Mutations in a minibinder against a gammaproteobacterial NUDIX hydrolase

The target is a NUDIX hydrolase from Gammaproteobacteria, or possibly one domain of it: MKAIRAKSVCLFRNQGKVLLAECFDPAKNEKYLSPVGGGIEFGERSADAAVREVKEELNAEVHNLKLLDIDENLFFYNGRECHEIVFIYEADFKDESFYQKGMISGAESNGDQFEARWYEVERLTCSGVSVYPGGVLAVL

The starting design is a 74-residue minibinder: MSALLRLYRELRRGNIREALRRLREAARSGDDPEVAAEIYRAVEAVADRNPSQAFGILKYRLRRQFGLSRREGV

Predicted starting complex, target first:
């Protein structure tokens, strides 16, 4: 049965850079970049999901949340039509040490490890590297 | 008004192929053909596989070209 998924992601910016996790798309056999975030749970506000996902995945506290945009993604995955509504937030880390790290280790809820790094936004616009959701670059 | 600024003001999310045509024309005969060509290549590289990213790149690059904030010109 087709369903619309709701997700929240959180952007952190520092001097022309943005924090993105390296992810892998097995259907396309390629790497892509994505902000930290995940699914909104039933009964959960999108802002609370953004905070919860950052806490769960990076063990980080955030503040100054602002909603930047809502991105609508329609795509195919494993032969199925997919429809996602993604709330794109920005926020600040409360612990400023996160801005001093070149790499931040994280873990998804299934235990998979990932690395998030600071990327220069301008280079992302000319490198050809995939960023998902696609609307992320429109708000930077 | 330059072709690139006109493109920015008329830019709509759902029509990246039209934006690419206008970028190509600006690269041939516009006021800033080298800038238009550079933007065309960046946008075209992702346009088929990620039209939303292509739109984002186009919007970002045109804002930077004209010194606009992400909230101006929308």

All structures and outcomes here come from structure prediction rather than measurement, and real binding may differ.

The binder sits mainly on its fourth helix, which lies across the target segment from V121 to L140. Near the start of that helix, binder R49, N50 and Q53 hydrogen bond to the target loop spanning G128 to V131, mostly through the loop's backbone. Further along, binder I57 and R61 rest on target T125, and binder Y60 packs against target V121, E122, T125 and L140. Binder S52 touches target G134, while binder F55 and R63 meet target A138. Three salt bridges join binder R13, R64 and R70 to target D69, E122 and E90, respectively. Each candidate carries mutations in the binder and is compared with the baseline, the best design up to that point.

Candidate 1 changes N to D at position 15, S to Q at position 52 and R to K at position 64. It ranks about level with the baseline. Position 15, in a loop, has no steady target contact either way. On helix 4, Q52 keeps the serine's contact with target G134 and is long enough to hydrogen bond to the backbone of target E72. K64 loses the salt bridge to target E122, and binder F55 comes off target A138. The gain and the losses may cancel, and the starting design remains the baseline.

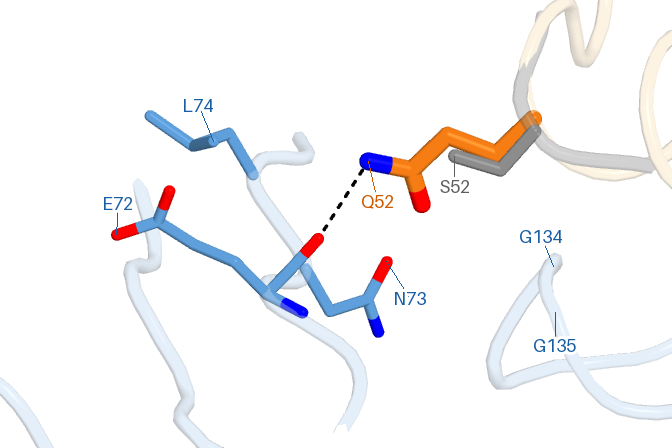
S to Q at binder position 52 near target E72 and G134, with the old side chain in gray, the new one in orange and target residues in blue. Dashes in these pictures mark polar contacts in a single prediction; the text goes by what most predictions agree on, which may be fewer bonds.

Candidate 2 has N to S at position 50 and Y to F at position 60. The predicted effect is negative, and neither mutation is kept. The model cannot place this binder with confidence, so only the old contacts offer clues. N50, in the loop before helix 4, hydrogen bonds to the backbone of target V131 and packs on target Y132, and serine may be too short for both jobs. F60 retains the aromatic ring but lacks the hydroxyl, which could matter beside target E122. Either change could be responsible.

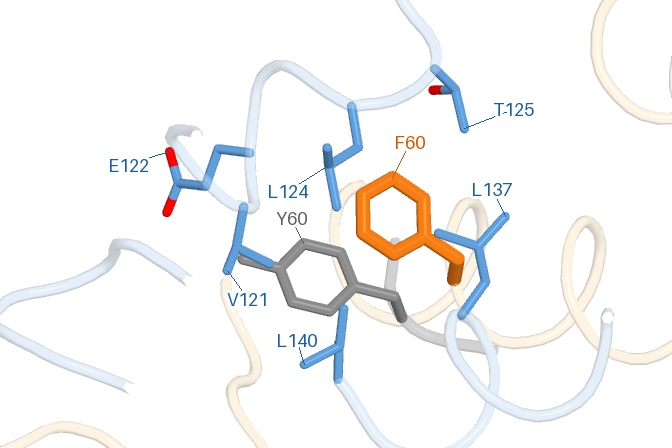
Y to F at binder position 60, with target V121, E122, T125 and L140.

Candidate 3 combines Q to M at position 53, I to V at position 57 and Y to P at position 60, all on helix 4. It ranks far lower and is dropped. No reliable pose emerges. Methionine cannot reproduce the hydrogen bonds from the Q53 amide to the backbone of target V129 and V131. Valine offers target T125 less surface than isoleucine does, and proline both removes the large ring and tends to break a helix.

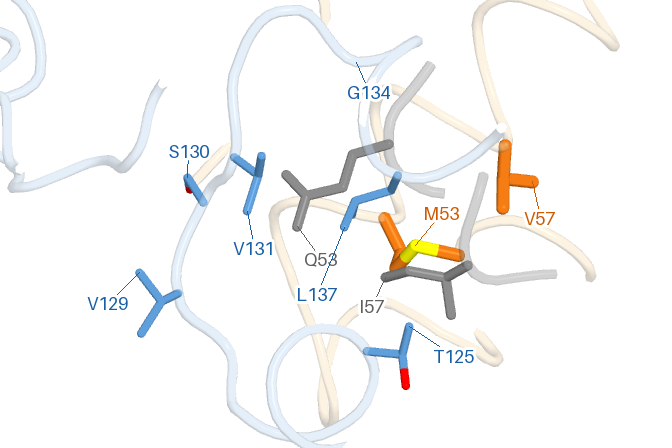
Q to M at binder position 53 and I to V at position 57, with target T125, V129, V131 and L137.

Candidate 4 carries R to F at position 49 and Q to R at position 53. The modelled interface deteriorates sharply, leaving the baseline in place. The binder's position becomes uncertain. R49, on helix 3, normally hydrogen bonds to target S130 and the backbone of target G128, which phenylalanine cannot do. Arginine at 53 is polar, but it is longer than glutamine and its side chain only donates hydrogen bonds, whereas an amide also accepts them. Together the mutations probably undo the hold on the target loop.

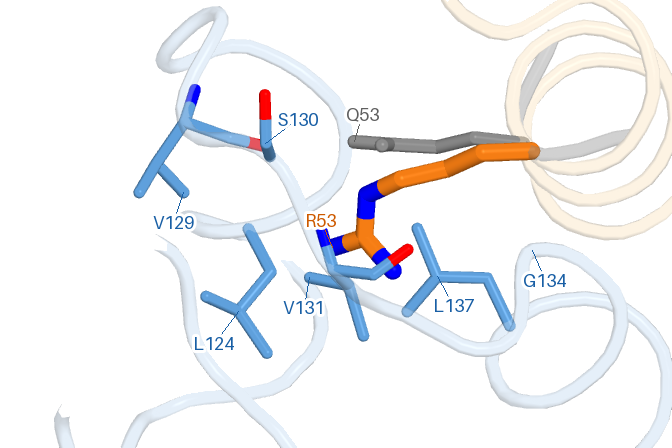
Q to R at binder position 53, laid onto the baseline pose beside target V129, S130 and V131.

Candidate 5 makes three mutations: R to H at position 13, Q to V at position 53 and I to T at position 57. It is predicted to bind much worse and is set aside. The complex has no dependable arrangement. Histidine is short and mostly uncharged, a poor substitute in the salt bridge from loop residue R13 to target D69. V53 has no polar group for the target backbone, and T57 shrinks the nonpolar surface facing target T125. Both also favor a helix less than the residues they replace.

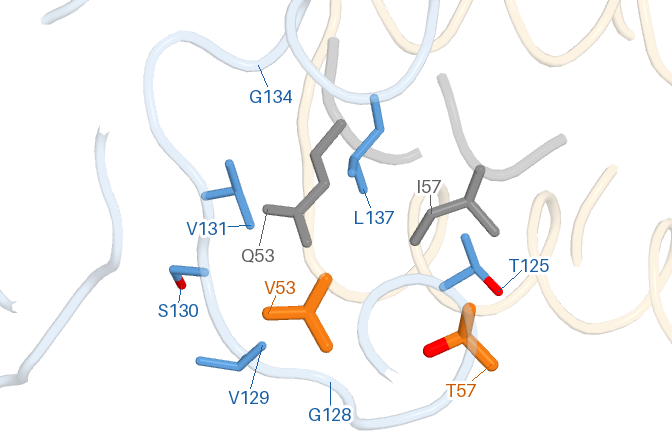
Q to V at binder position 53 and I to T at position 57, overlaid on the baseline pose with target T125, V129, V131 and L137.

Candidate 6 introduces A to N at position 42, Y to A at position 60 and R to W at position 63. The predicted effect is strongly negative, so the baseline stands. Again the pose is unresolved. A42, on helix 3, only grazes target T125 and has little contact to lose. Alanine at 60, however, gives up the ring that covers target V121, E122, T125 and L140. Tryptophan at 63 puts a rigid group where a flexible arginine reaches the backbone of target A138. Those two changes seem the likelier causes.

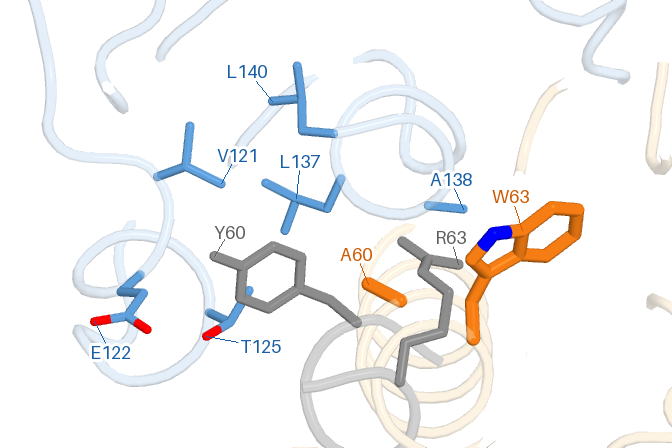
Y to A at binder position 60 and R to W at position 63, with target V121, E122, T125, A138 and L140.

Candidate 7 pairs R to K at position 64 with Q to R at position 65. It ranks higher and becomes the baseline. The contacts do not explain why. Neither new residue, both late in helix 4, touches the target steadily, and the salt bridges from binder position 64 to target E122 and from binder R70 to target E90 disappear. The added positive charge might suit the acidic E122 from a distance. K64 also appears in candidate 1, which hints that R65 matters, but the accompanying mutations prevent a clean comparison.

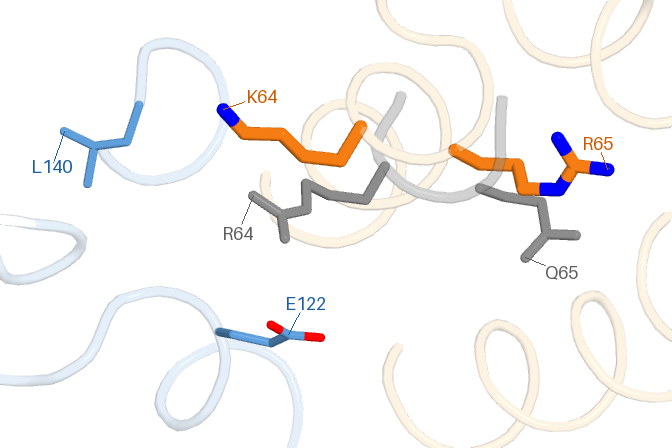
R to K at binder position 64 and Q to R at position 65, with target E122 and L140.

Candidate 8 changes K to G at position 59 and R to K at position 70. The modelled interface deteriorates, and the mutations are discarded. G59 loses the lysine's packing on target A138, and glycine may also loosen helix 4. In the binder's tail, K70 merely brushes target A138, whereas R70 lies against target V139. Binder R13 loses its salt bridge to target D69, and binder F55 leaves target A138. A new backbone hydrogen bond from binder Q53 to target G134 and packing of binder I57 on target L137 apparently fail to compensate.

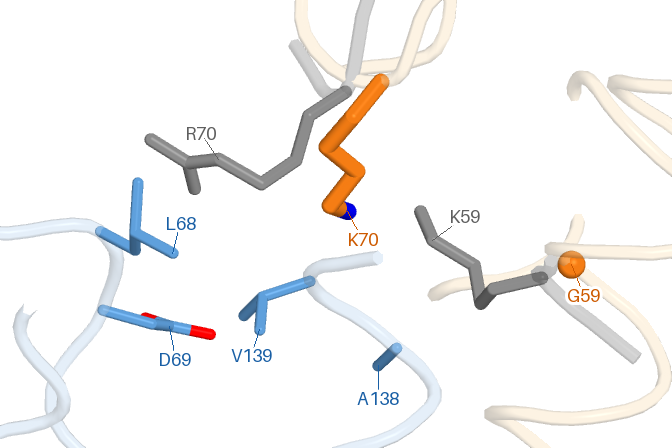
R to K at binder position 70 and K to G at position 59, with target L68, D69, A138 and V139.

Candidate 9 has Q to L at position 53 and R to M at position 63. Its rank falls a long way, and candidate 7 remains the baseline. The model finds no convincing placement. Both mutations put a nonpolar side chain where a polar one hydrogen bonds to the target backbone, at V129 and V131 for binder Q53 and at A138 for binder R63. Covering backbone groups without giving them a partner is generally costly, which may explain the result.

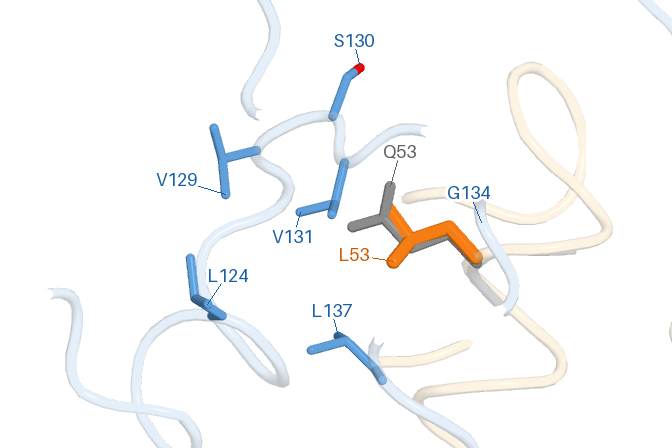
Q to L at binder position 53, with target V129, S130, V131 and L137.

Candidate 10 combines Q to N at position 53 with R to I at position 61. The design is predicted to bind far worse and is not retained. Its pose is too uncertain to read. Asparagine keeps the amide but is one carbon shorter, so it may not reach the target backbone at V129 and V131. Isoleucine cannot make the hydrogen bond that R61 forms with target T125 in this baseline. Five different replacements for Q53 have now accompanied large drops, which suggests that both length and amide matter, though none is tested alone.

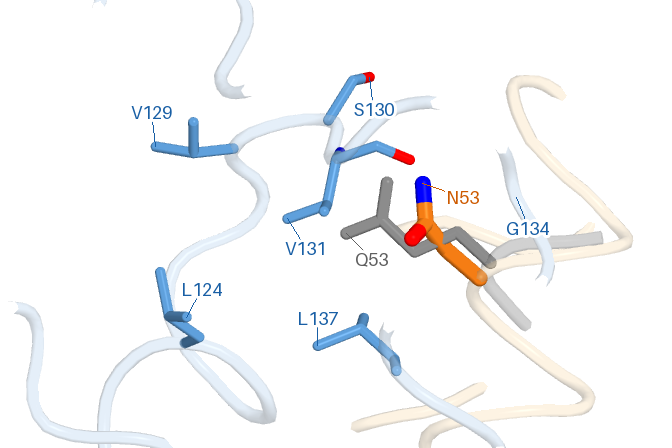
Q to N at binder position 53, with target V129, S130, V131 and G134.

Candidate 11 carries L to V at position 5, A to N at position 42 and A to L at position 45. The modelled interface improves, and all three go into the baseline. Position 5, on helix 1, makes no steady target contact before or after. On helix 3, N42 packs on target T125 and C126, which alanine hardly reaches, and L45 makes a new contact with target G128. The larger side chains plausibly fill space between this helix and the target, although their shares cannot be separated. N42 is evidently tolerated here, which points to the other mutations in candidate 6.

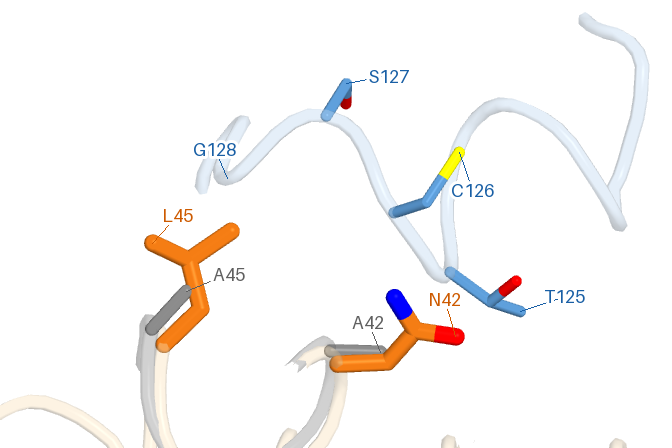
A to N at binder position 42 and A to L at position 45, with target T125, C126, S127 and G128.

Candidate 12 makes D to E at position 31 and R to L at position 61. The predicted effect is positive, and this design takes over as the baseline. Loop position 31 has no steady contact in either form. L61 packs on target T125 as the arginine does, so a charge seems unnecessary there. Binder R65 gains a salt bridge to target E122, while binder F55 loses contact with target A138. Removing a nearby positive charge may make it easier for R65 to approach the glutamate.

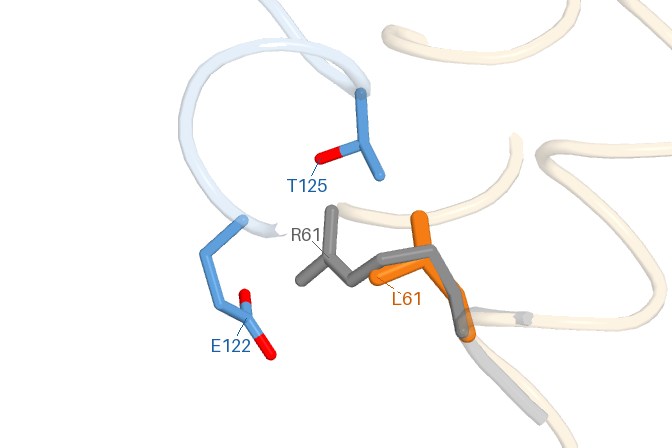
R to L at binder position 61, with target E122 and T125.

Candidate 13 introduces N to D at position 42 and S to D at position 52. It ranks lower, so the baseline is unchanged. D42 still touches target C126 but no longer packs on target T125, and D52 keeps the contact with target G134. Binder K59 comes off target A138, and the salt bridge from binder R65 to target E122 breaks. Two new negative charges may be unwelcome against a target face with acidic residues such as E72 and E122.

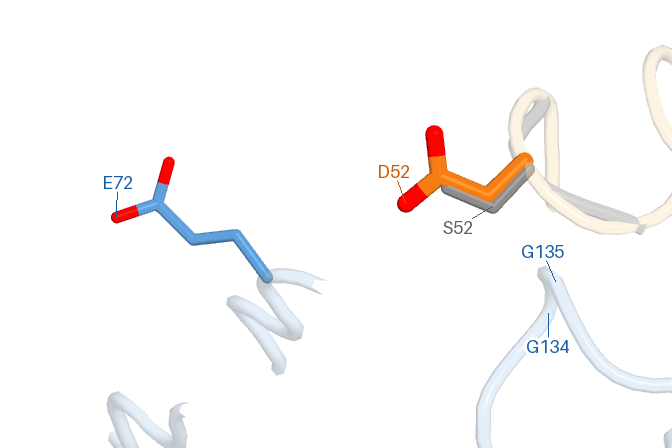
S to D at binder position 52, with target E72, G134 and G135.

Candidate 14 changes G to L at position 56 and L to H at position 61. The modelled interface deteriorates badly, and both mutations are dropped. The binder no longer settles into a trustworthy pose. G56, on helix 4, lies just within reach of target G134, L137 and A138, so a leucine could wedge the helix away from that surface. Histidine at 61 may also fit target T125 less well than the more flexible arginine or leucine.

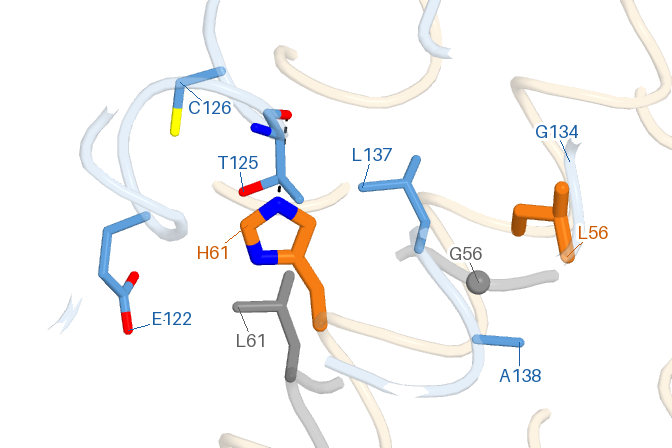
L to H at binder position 61 and G to L at position 56, with target T125, G134, L137 and A138.

Candidate 15 pairs L to M at position 45 with I to H at position 57. It is predicted to bind much worse, and candidate 12 stays as the baseline. There is no firm pose to inspect. L45 lies against target C126 and G128, and methionine is a fairly mild substitute. I57 packs on target T125 and L137, where a flat, polar ring seems a poorer match. The designs with valine or threonine at 57 also rank far lower, though each has other mutations.

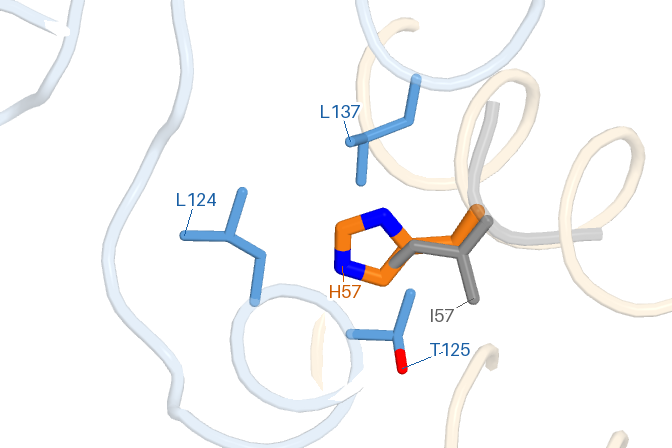
I to H at binder position 57, with target L124, T125 and L137.

Candidate 16 has K to A at position 59 and L to M at position 61. It ranks higher and replaces the baseline. A59 still packs on target A138, so a methyl group appears sufficient, and alanine supports a helix better than the glycine of candidate 8. M61 keeps the contact with target T125. Binder N42 now hydrogen bonds to both the side chain and backbone of target T125, and binder F55 returns to target A138. The pair may let both helices seat more closely, but neither mutation can be credited alone.

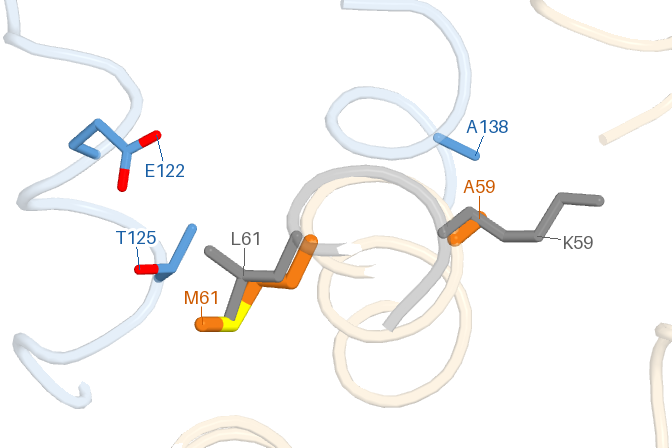
L to M at binder position 61 and K to A at position 59, with target E122, T125 and A138.

Candidate 16 is the best design overall. It ranks far higher than the start, has a confidently predicted interface, and carries the mutations of candidates 7, 11, 12 and 16.

Its sequence is: MSALVRLYRELRRGNIREALRRLREAARSGEDPEVAAEIYRNVELVADRNPSQAFGILAYMLRKRFGLSRREGV

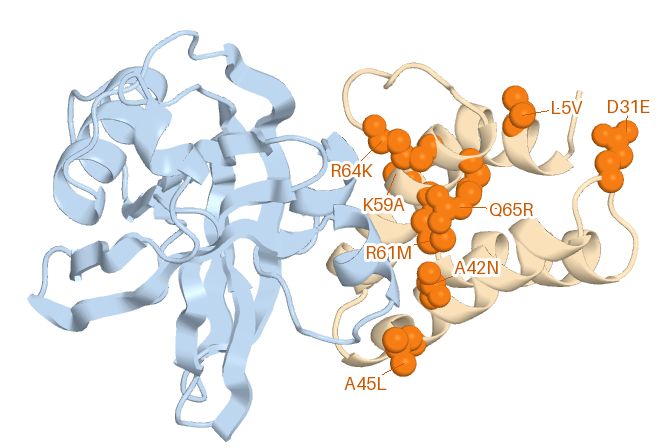
The final complex, with the target in pale blue, the binder in pale orange and the side chains that differ from the start as orange spheres.

The predictions favor a binder that pairs polar side chains with the target's backbone and packs closely around target T125 and A138. Because every candidate mixes mutations, the preference at any one position is an inference. The target loop from G128 to V131 appears to want glutamine at binder position 53, supported by arginine at 49 and asparagine at 50. The patch formed by target V121, E122, T125 and L140 suits tyrosine at 60, which in the final design also hydrogen bonds to E122. Around target T125 to G128, the favored binder residues are isoleucine at 57, methionine at 61, a neutral amide at 42 and leucine at 45. Near target G134 and A138, the model favors glycine at 56 and alanine at 59, with F55 packing alongside.

At the edges, the predictions favor long, basic binder side chains. R13 pairs with target D69 and D71, and R65 with target E122, while R63, K64 and R70 reach the target backbone at A138, L140 and L68, respectively. The changes to avoid, on this modelled evidence, are replacing Q53 or Y60, putting smaller or polar residues at 57, adding bulk at 56, placing proline or an additional glycine in helix 4, and introducing aspartates at 42 and 52 together.